A binder for this site on PqqD, the peptide chaperone of pyrroloquinoline quinone biosynthesis from Rubrobacter, faced a mixed surface. Hydrophobic side chains lay among charges of both signs and exposed backbone groups, and covering a polar group costs energy unless something replaces the water it loses. Every structure described here was modelled, and every effect on binding came from calculation rather than experiment.

The target sequence was: MDVQVLSTSRPRLARQARTQWDPVREKRVLLSPEGVLILNETGARIIELCDGERTVGEIVERLRERYERVVEEEVCDFIARLAARRLVEVKDG

The starting binder was a nanobody: QVQLVESGGGLVQAGDSLTLSCAASGRTLNVNVIGWFRQHPGKEREFVASIFLDDGETYYADSVKGRFTISRDDVKNMVYLQMNSLKPEDTAVYYCAAADIIQDVTRPEEYDYWGQGTQVTVSS

Folding the sequences together gives this model.
Amino acid sequence: MDVQVLSTSRPRLARQARTQWDPVREKRVLLSPEGVLILNETGARIIELCDGERTVGEIVERLRERYERVVEEEVCDFIARLAARRLVEVKDG
Amino acid sequence: QVQLVESGGGLVQAGDSLTLSCAASGRTLNVNVIGWFRQHPGKEREFVASIFLDDGETYYADSVKGRFTISRDDVKNMVYLQMNSLKPEDTAVYYCAAADIIQDVTRPEEYDYWGQGTQVTVSS
């Protein structure tokens, strides 16, 4: 069963995962029981906005304040990949 | 989707140089790293080199360090693999790959997007 992420979905970072800045690598990272995952700046920002309260649509609006050419489907796809890894939990609408 | 297209492969003699190119297009907002892998006949794919797109940090397999150079052109959305001092053991299909989320740049299973590959053949 594949995770589906919609504009109305309210993603939340899993309780066992957290983001931080890694000063040795000089990169944004996602810490989880499986290890340290390296992200680019936009991926890290998406995760920070996954608070279980914002819809994906609202996340996209926040990204568009700082980044050009944000496409909602890119954000949905990224969140779906995180959800498939159980790093993000997705609530229906 | 991210689309990756390799070019620049061919037949060369030992000691020659060759430059491979990887054109990345499509939905690249979250793409963090681009890497090159190669597959020798009858073997699994092995790591060659990678580059992080934000800061240009590079990593190389020991077998190619000092001979191969990975670089990027942000304007053209291109990543290059300059291969110098080629040896017959460099003969392989070379693949460009991209990942949003990465723990270990050397693991092919962590890359989400792959090109179709380009053949490099180095004769002695």

Residues are numbered sequentially along each chain, not by an antibody scheme. Each mutant was made from, and compared with, the best design up to that point, called the working design.

The first mutant combined R27Y and N30F in CDR1 and was predicted to strengthen binding. The binder's Arg27 had formed a salt bridge with target Glu73, whereas tyrosine lay against Val71 and Glu74 and hydrogen-bonded to the backbone of Arg69 and Val71. At position 30, phenylalanine gave up hydrogen bonds to target Thr42 and Gly43 but nestled among Thr42, Ile46, Val75 and Phe78. Burying a ring in this largely nonpolar patch plausibly helped, though neither swap could be credited alone. Both entered the working design.

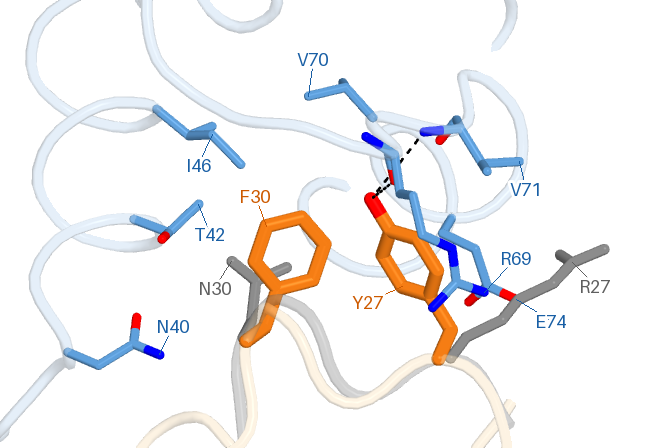
R27Y and N30F near target Thr42, Ile46, Val71 and Glu74, with old side chains gray, new ones orange and target residues blue. Only one of the repeated predictions is pictured each time, with dashes for its possible hydrogen bonds; the text counts only contacts that most of the models share.

I102W, in CDR3, was expected to hurt and was dropped. Tryptophan preserved the backbone-to-backbone hydrogen bond with target Ile38 and added side-chain contact there, but the binder's Phe52 lost touch with Lys27 and Ile38. The bulky indole may have gained its place by displacing a neighbor.

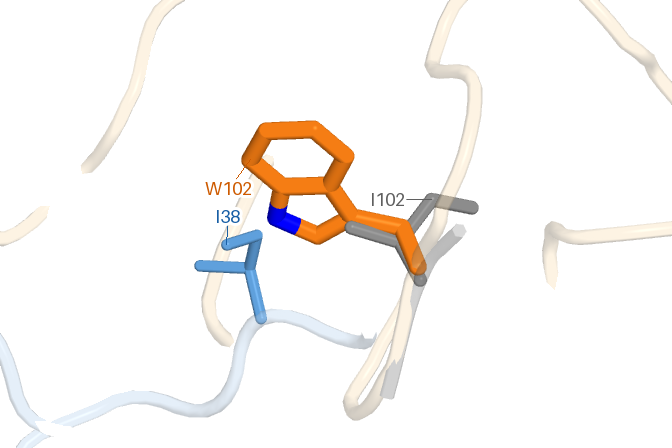
I102W beside target Ile38.

Pairing F30E with V31L in CDR1 was predicted to be harmless, but offered no gain, and neither swap was kept. Glutamate still reached target Ile46 and Phe78, but lost Thr42 and Val75 and brought its charge near Glu74. Leucine, like valine, bonded to target Asn40 only through its backbone. The contacts did not explain why so unpromising an exchange cost so little.

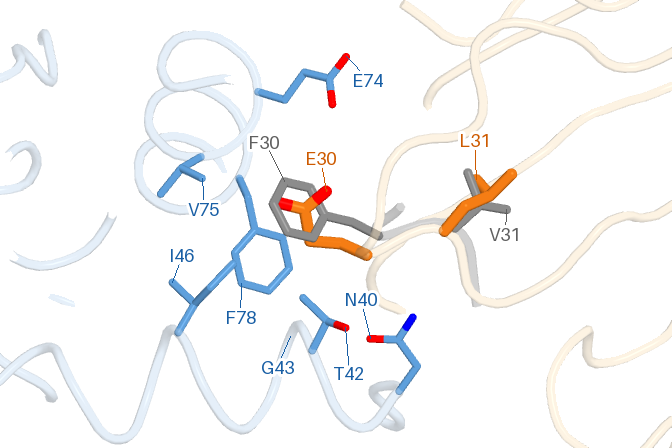
F30E and V31L near target Asn40, Ile46, Glu74 and Phe78.

The CDR3 mutant I101F outperformed the working design in silico. Isoleucine had sat among target Leu37, Leu39, Phe78, Leu82 and Arg85, and phenylalanine retained these neighbors while extending to Arg81. The binder's Asp112 also gained a salt bridge with Arg81, and its Gln103 met Val36. The larger, flat side chain probably filled this hydrophobic hollow more completely. Phe101 was carried forward.

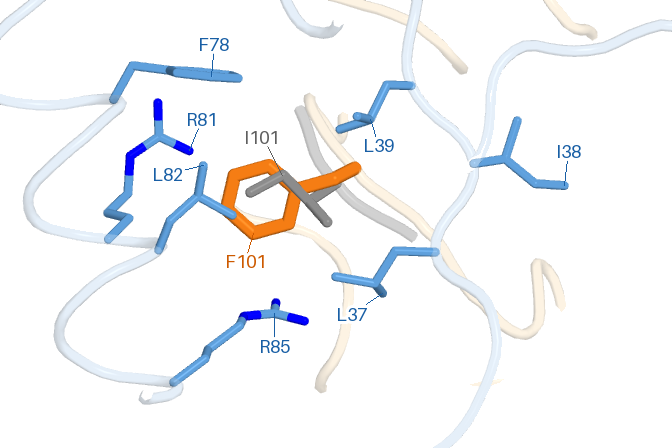
I101F among target Leu37, Leu39, Phe78, Arg81, Leu82 and Arg85.

With F52T in CDR2 and D100I in CDR3, predicted affinity was much lower. Threonine only grazed target Lys27, where phenylalanine had covered both Lys27 and Ile38, and the binder's Asp54 and Glu57 lost their salt bridges to that lysine. Isoleucine lay against target Phe78 and Arg81 but could not pair with the arginine's charge as aspartate had. Either change could have been responsible, and both were discarded.

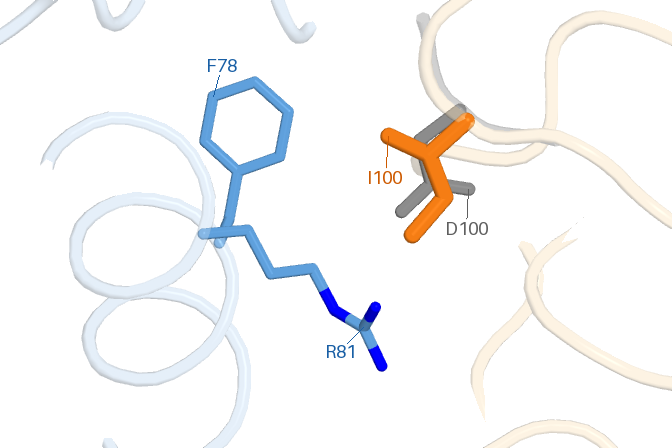
D100I beside target Phe78 and Arg81.

Y27E together with F30M left predicted affinity about the same, so the working design stood. Glutamate at binder position 27 lost the hydrogen bonds to the target backbone and sat close to the similarly charged Glu74. Methionine kept most of the neighbors of Phe30, including target Thr42, Ile46 and Phe78. A flexible hydrophobic chain could apparently stand in for the ring, and the hydrogen bonds of Tyr27 seemed dispensable in this combination.

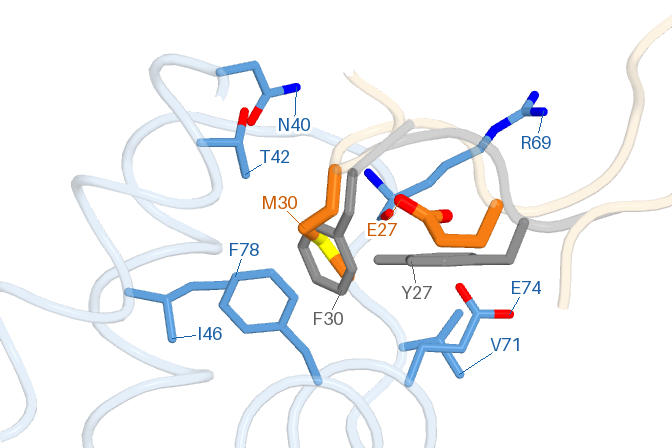
Y27E and F30M near target Thr42, Ile46, Val71, Glu74 and Phe78.

F30D was predicted to weaken binding severely and was rejected. Aspartate found a salt bridge with target Arg81 and still touched Phe78, but it left Thr42, Ile46 and Val75 and placed a negative charge near Glu74. The binder's Tyr27 also lost its hydrogen bonds to the target backbone. The new ion pair evidently could not repay the loss of nonpolar burial and the likely repulsion.

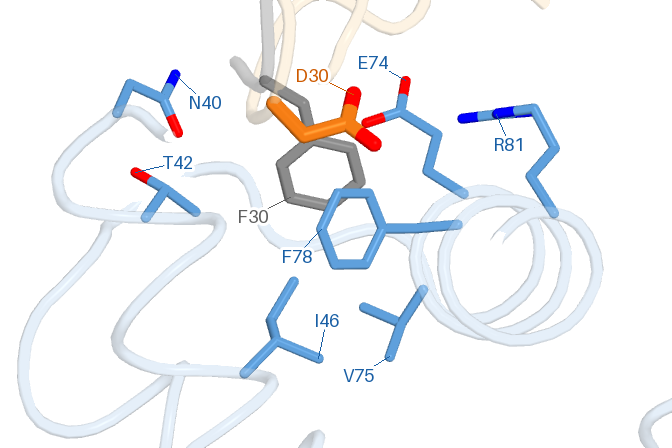
F30D near target Ile46, Glu74, Val75, Phe78 and Arg81.

The CDR2 mutant carrying D54Y and D55L underperformed in silico and was set aside. Both aspartates had formed salt bridges with target Lys27. In their place, tyrosine merely brushed Glu26 and leucine rested against it. Hydrophobic groups were probably poor partners for this charged stretch of the target, although hydrogen bonds from the binder's Gln1 and Tyr27 also disappeared.

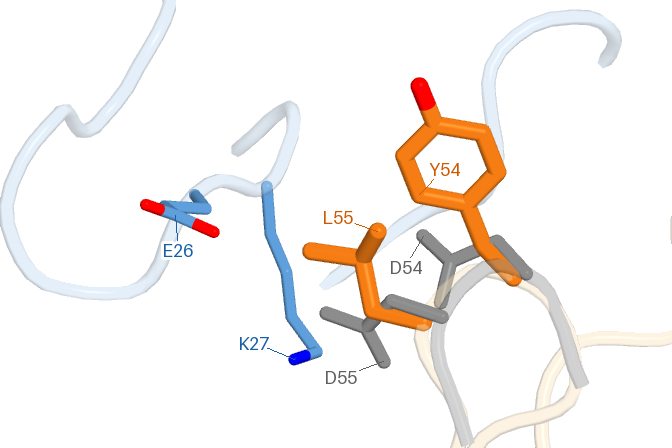
D54Y and D55L near target Glu26 and Lys27.

Combining L29Y in CDR1 with the reversion F101I was predicted to be very harmful. Tyrosine kept the backbone bond to target Asn40 but exchanged contact with Thr42 for Tyr67. Restoring isoleucine removed the contact with target Arg81, along with those that binder Gln103 and Asp112 had gained. The earlier result at position 101 suggested that the reversion explained some of the loss, leaving the share of Tyr29 uncertain. Neither swap was retained.

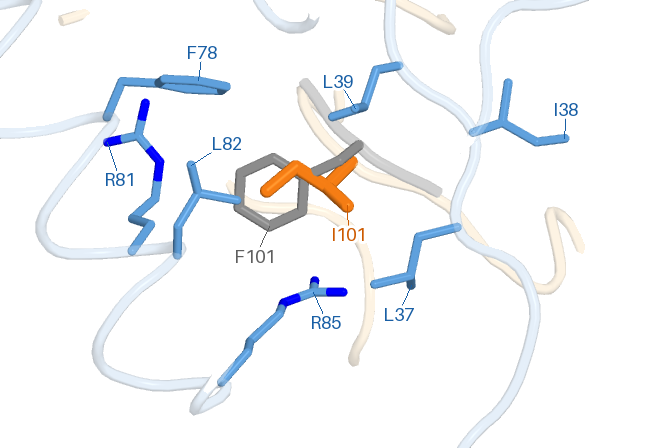
F101I among target Leu37, Leu39, Phe78, Arg81 and Leu82.

Predicted affinity was lower for D55Y with I102A, and this pair was not adopted. Tyrosine made only glancing contact with target Glu26 and Lys27, and the salt bridges to Lys27 from binder positions 54 and 55 were lost. Alanine maintained the backbone hydrogen bond to target Ile38. The lost charge pairing was a plausible cause, but a cost from shrinking residue 102 could not be excluded.

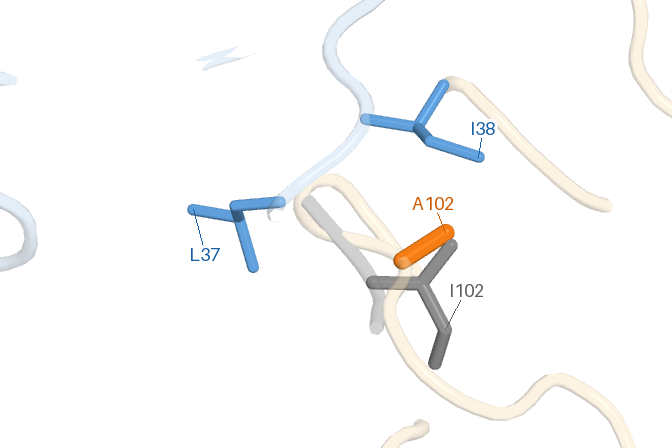
I102A beside target Leu37 and Ile38.

F52Y was expected neither to help nor to hurt appreciably. Tyrosine lay against target Lys27 and Ile38 just as phenylalanine had, and its hydroxyl found no hydrogen-bonding partner on the target. The shared ring seemed to do the work, and the working design kept Phe52.

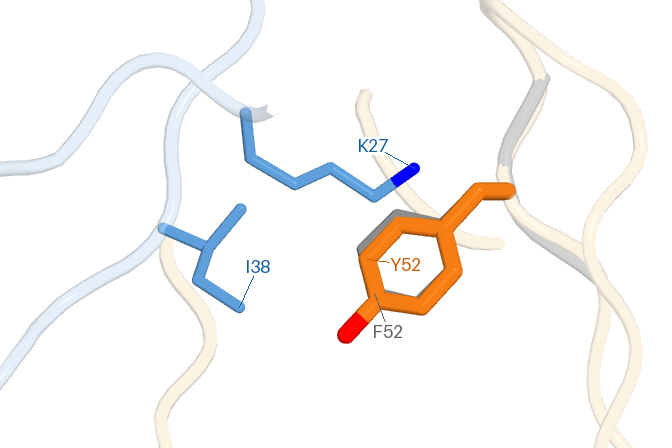
F52Y against target Lys27 and Ile38.

The CDR2 swap E57Q made little difference to predicted affinity and was not taken up. The neutral amide gave up the salt bridge with target Lys27 and instead hydrogen-bonded to the backbone of Arg25. Either the new bond compensated, or the salt bridge had been worth little.

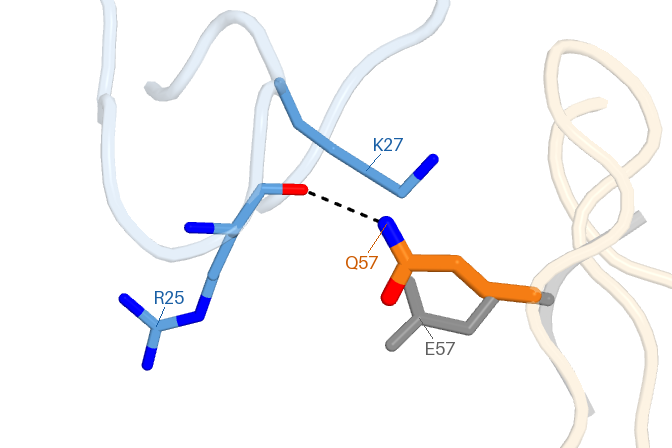
E57Q near target Arg25 and Lys27.

E57L was predicted to be harmless, with no real benefit. Leucine lost the same salt bridge and made no lasting contact with the target, which argued against the need for any compensating bond. With binder Asp54 and Asp55 already attending to target Lys27, another carboxylate was probably redundant. Glu57 nevertheless stayed, as nothing had been gained.

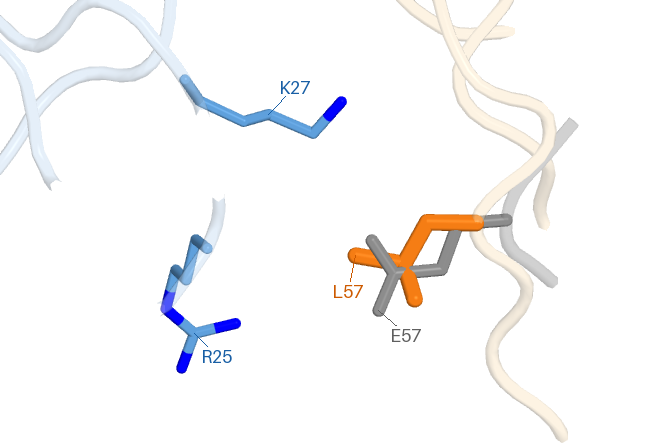
E57L near target Arg25 and Lys27.

A mutant with F52I and D100Y was predicted to weaken binding and was abandoned. Isoleucine fell out of contact with the target, vacating the ring's place on Lys27 and Ile38. Tyrosine at position 100 touched target Phe78 and Arg81 and hydrogen-bonded to Asp77, but sacrificed the salt bridge with Arg81. The bonding of CDR1 around target Glu74 also rearranged. Since positions 52 and 100 had again changed together, their contributions could not be separated.

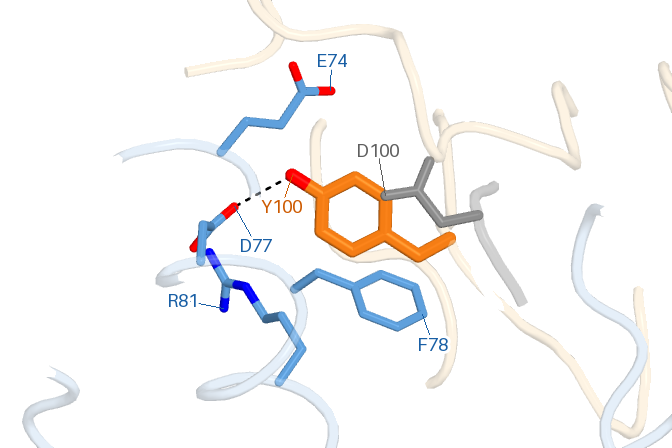
D100Y near target Asp77, Phe78 and Arg81.

F30E on its own underperformed by a wide margin in silico and was rejected. Glutamate held only the backbone bond to target Asn40, losing all the nonpolar contacts of the ring, and binder Tyr27 lost its hydrogen bonds. As with aspartate, a carboxylate seemed ill suited to this patch. Yet the same swap had been tolerated alongside V31L, when it still reached Ile46 and Phe78. Leu31 may have cushioned it, although that earlier mutant also differed in having Ile101.

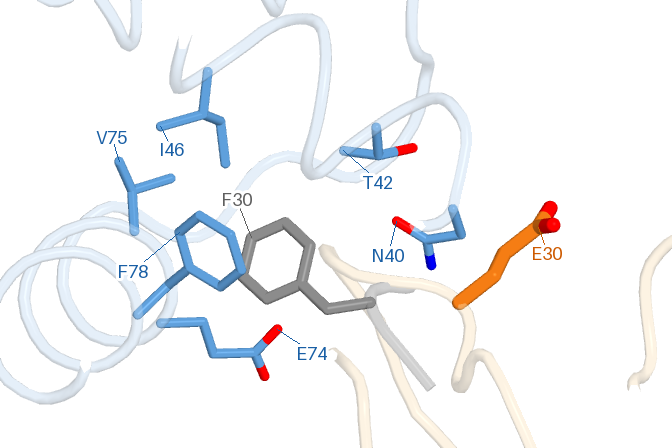
F30E near target Asn40, Thr42, Ile46, Glu74 and Phe78.

F101N was expected to hurt badly, and Phe101 remained. Asparagine touched only target Leu37 and Phe78, no longer reaching Leu39, Arg81, Leu82 or Arg85. A small polar group presumably left the hollow underfilled while paying to shed its water. The predicted order at this position, phenylalanine above isoleucine and far above asparagine, fitted a preference for hydrophobic bulk.

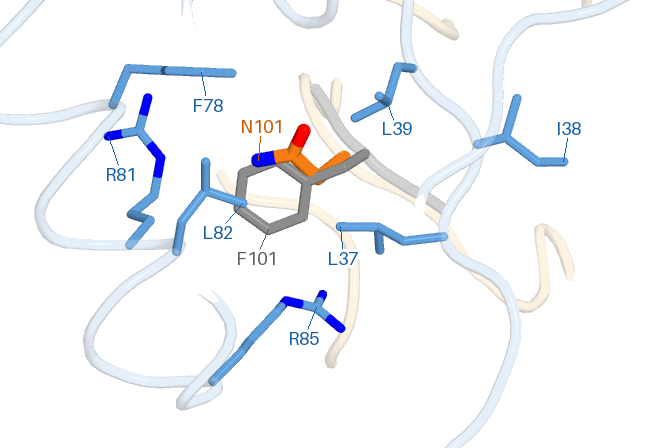
F101N among target Leu37, Leu39, Phe78, Arg81 and Leu82.

The CDR1 pair V31L and N32T was predicted to be helpful. Asn32 had hydrogen-bonded to the backbone of target Ile38, whereas threonine bonded to the backbone of Asn40 and lay against Ile38 and Leu39. Its hydroxyl and methyl groups may have suited a spot where exposed backbone adjoined hydrophobic side chains. Leu31 still met the target only through its backbone bond to Asn40, so any contribution was probably indirect, perhaps through loop shape. Both swaps were kept, with the credit unresolved.

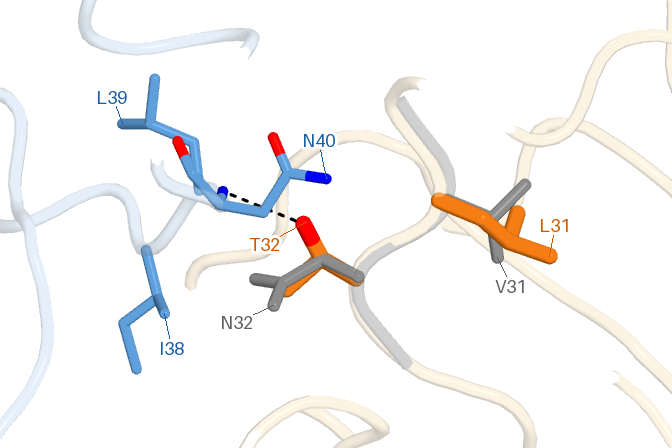
V31L and N32T beside target Ile38, Leu39 and Asn40.

This was the best design overall. It carried R27Y, N30F, V31L, N32T and I101F, its interface was modelled with confidence, and its predicted affinity was much higher than that of the starting nanobody.

The final sequence was: QVQLVESGGGLVQAGDSLTLSCAASGYTLFLTVIGWFRQHPGKEREFVASIFLDDGETYYADSVKGRFTISRDDVKNMVYLQMNSLKPEDTAVYYCAAADFIQDVTRPEEYDYWGQGTQVTVSS

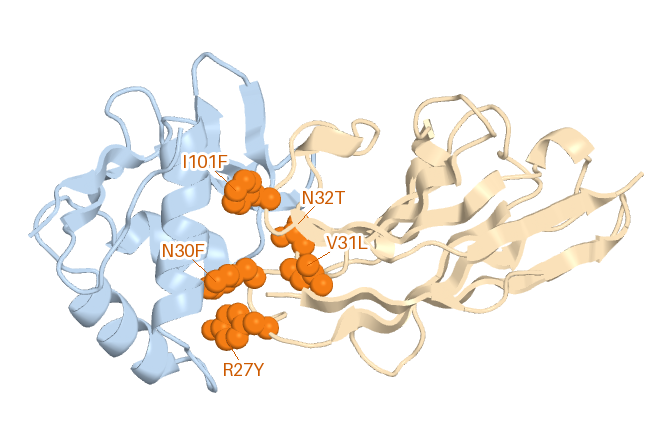
The whole final complex, with the target pale blue, the binder pale orange and the side chains that differ from the start as orange spheres.

Taken together, the predictions favored hydrophobic side chains at two anchoring positions of the binder. Position 101 called for a large one, best phenylalanine among those tried, against target Leu37, Phe78 and Leu82. Position 30 suited phenylalanine, or possibly methionine, against target Ile46 and Phe78. Between these anchors and the target's strand, binder residues 29 to 32 hydrogen-bonded to Asn40 and residue 102 paired with the backbone of Ile38, with Leu31 and Thr32 favored as a pair.

Around this core, the models supported an aromatic ring at binder position 52, aspartates at 54 and 55 facing target Lys27, and aspartate at 100 facing Arg81, although the evidence for these came largely from combined swaps. Position 57 was permissive, and position 27 appeared tolerant. The changes to avoid were a small polar residue at 101, an acid at 30 (tolerated only in the mutant that also had Leu31), tryptophan at 102, and hydrophobic replacements that stripped the aspartates from the target's Lys27.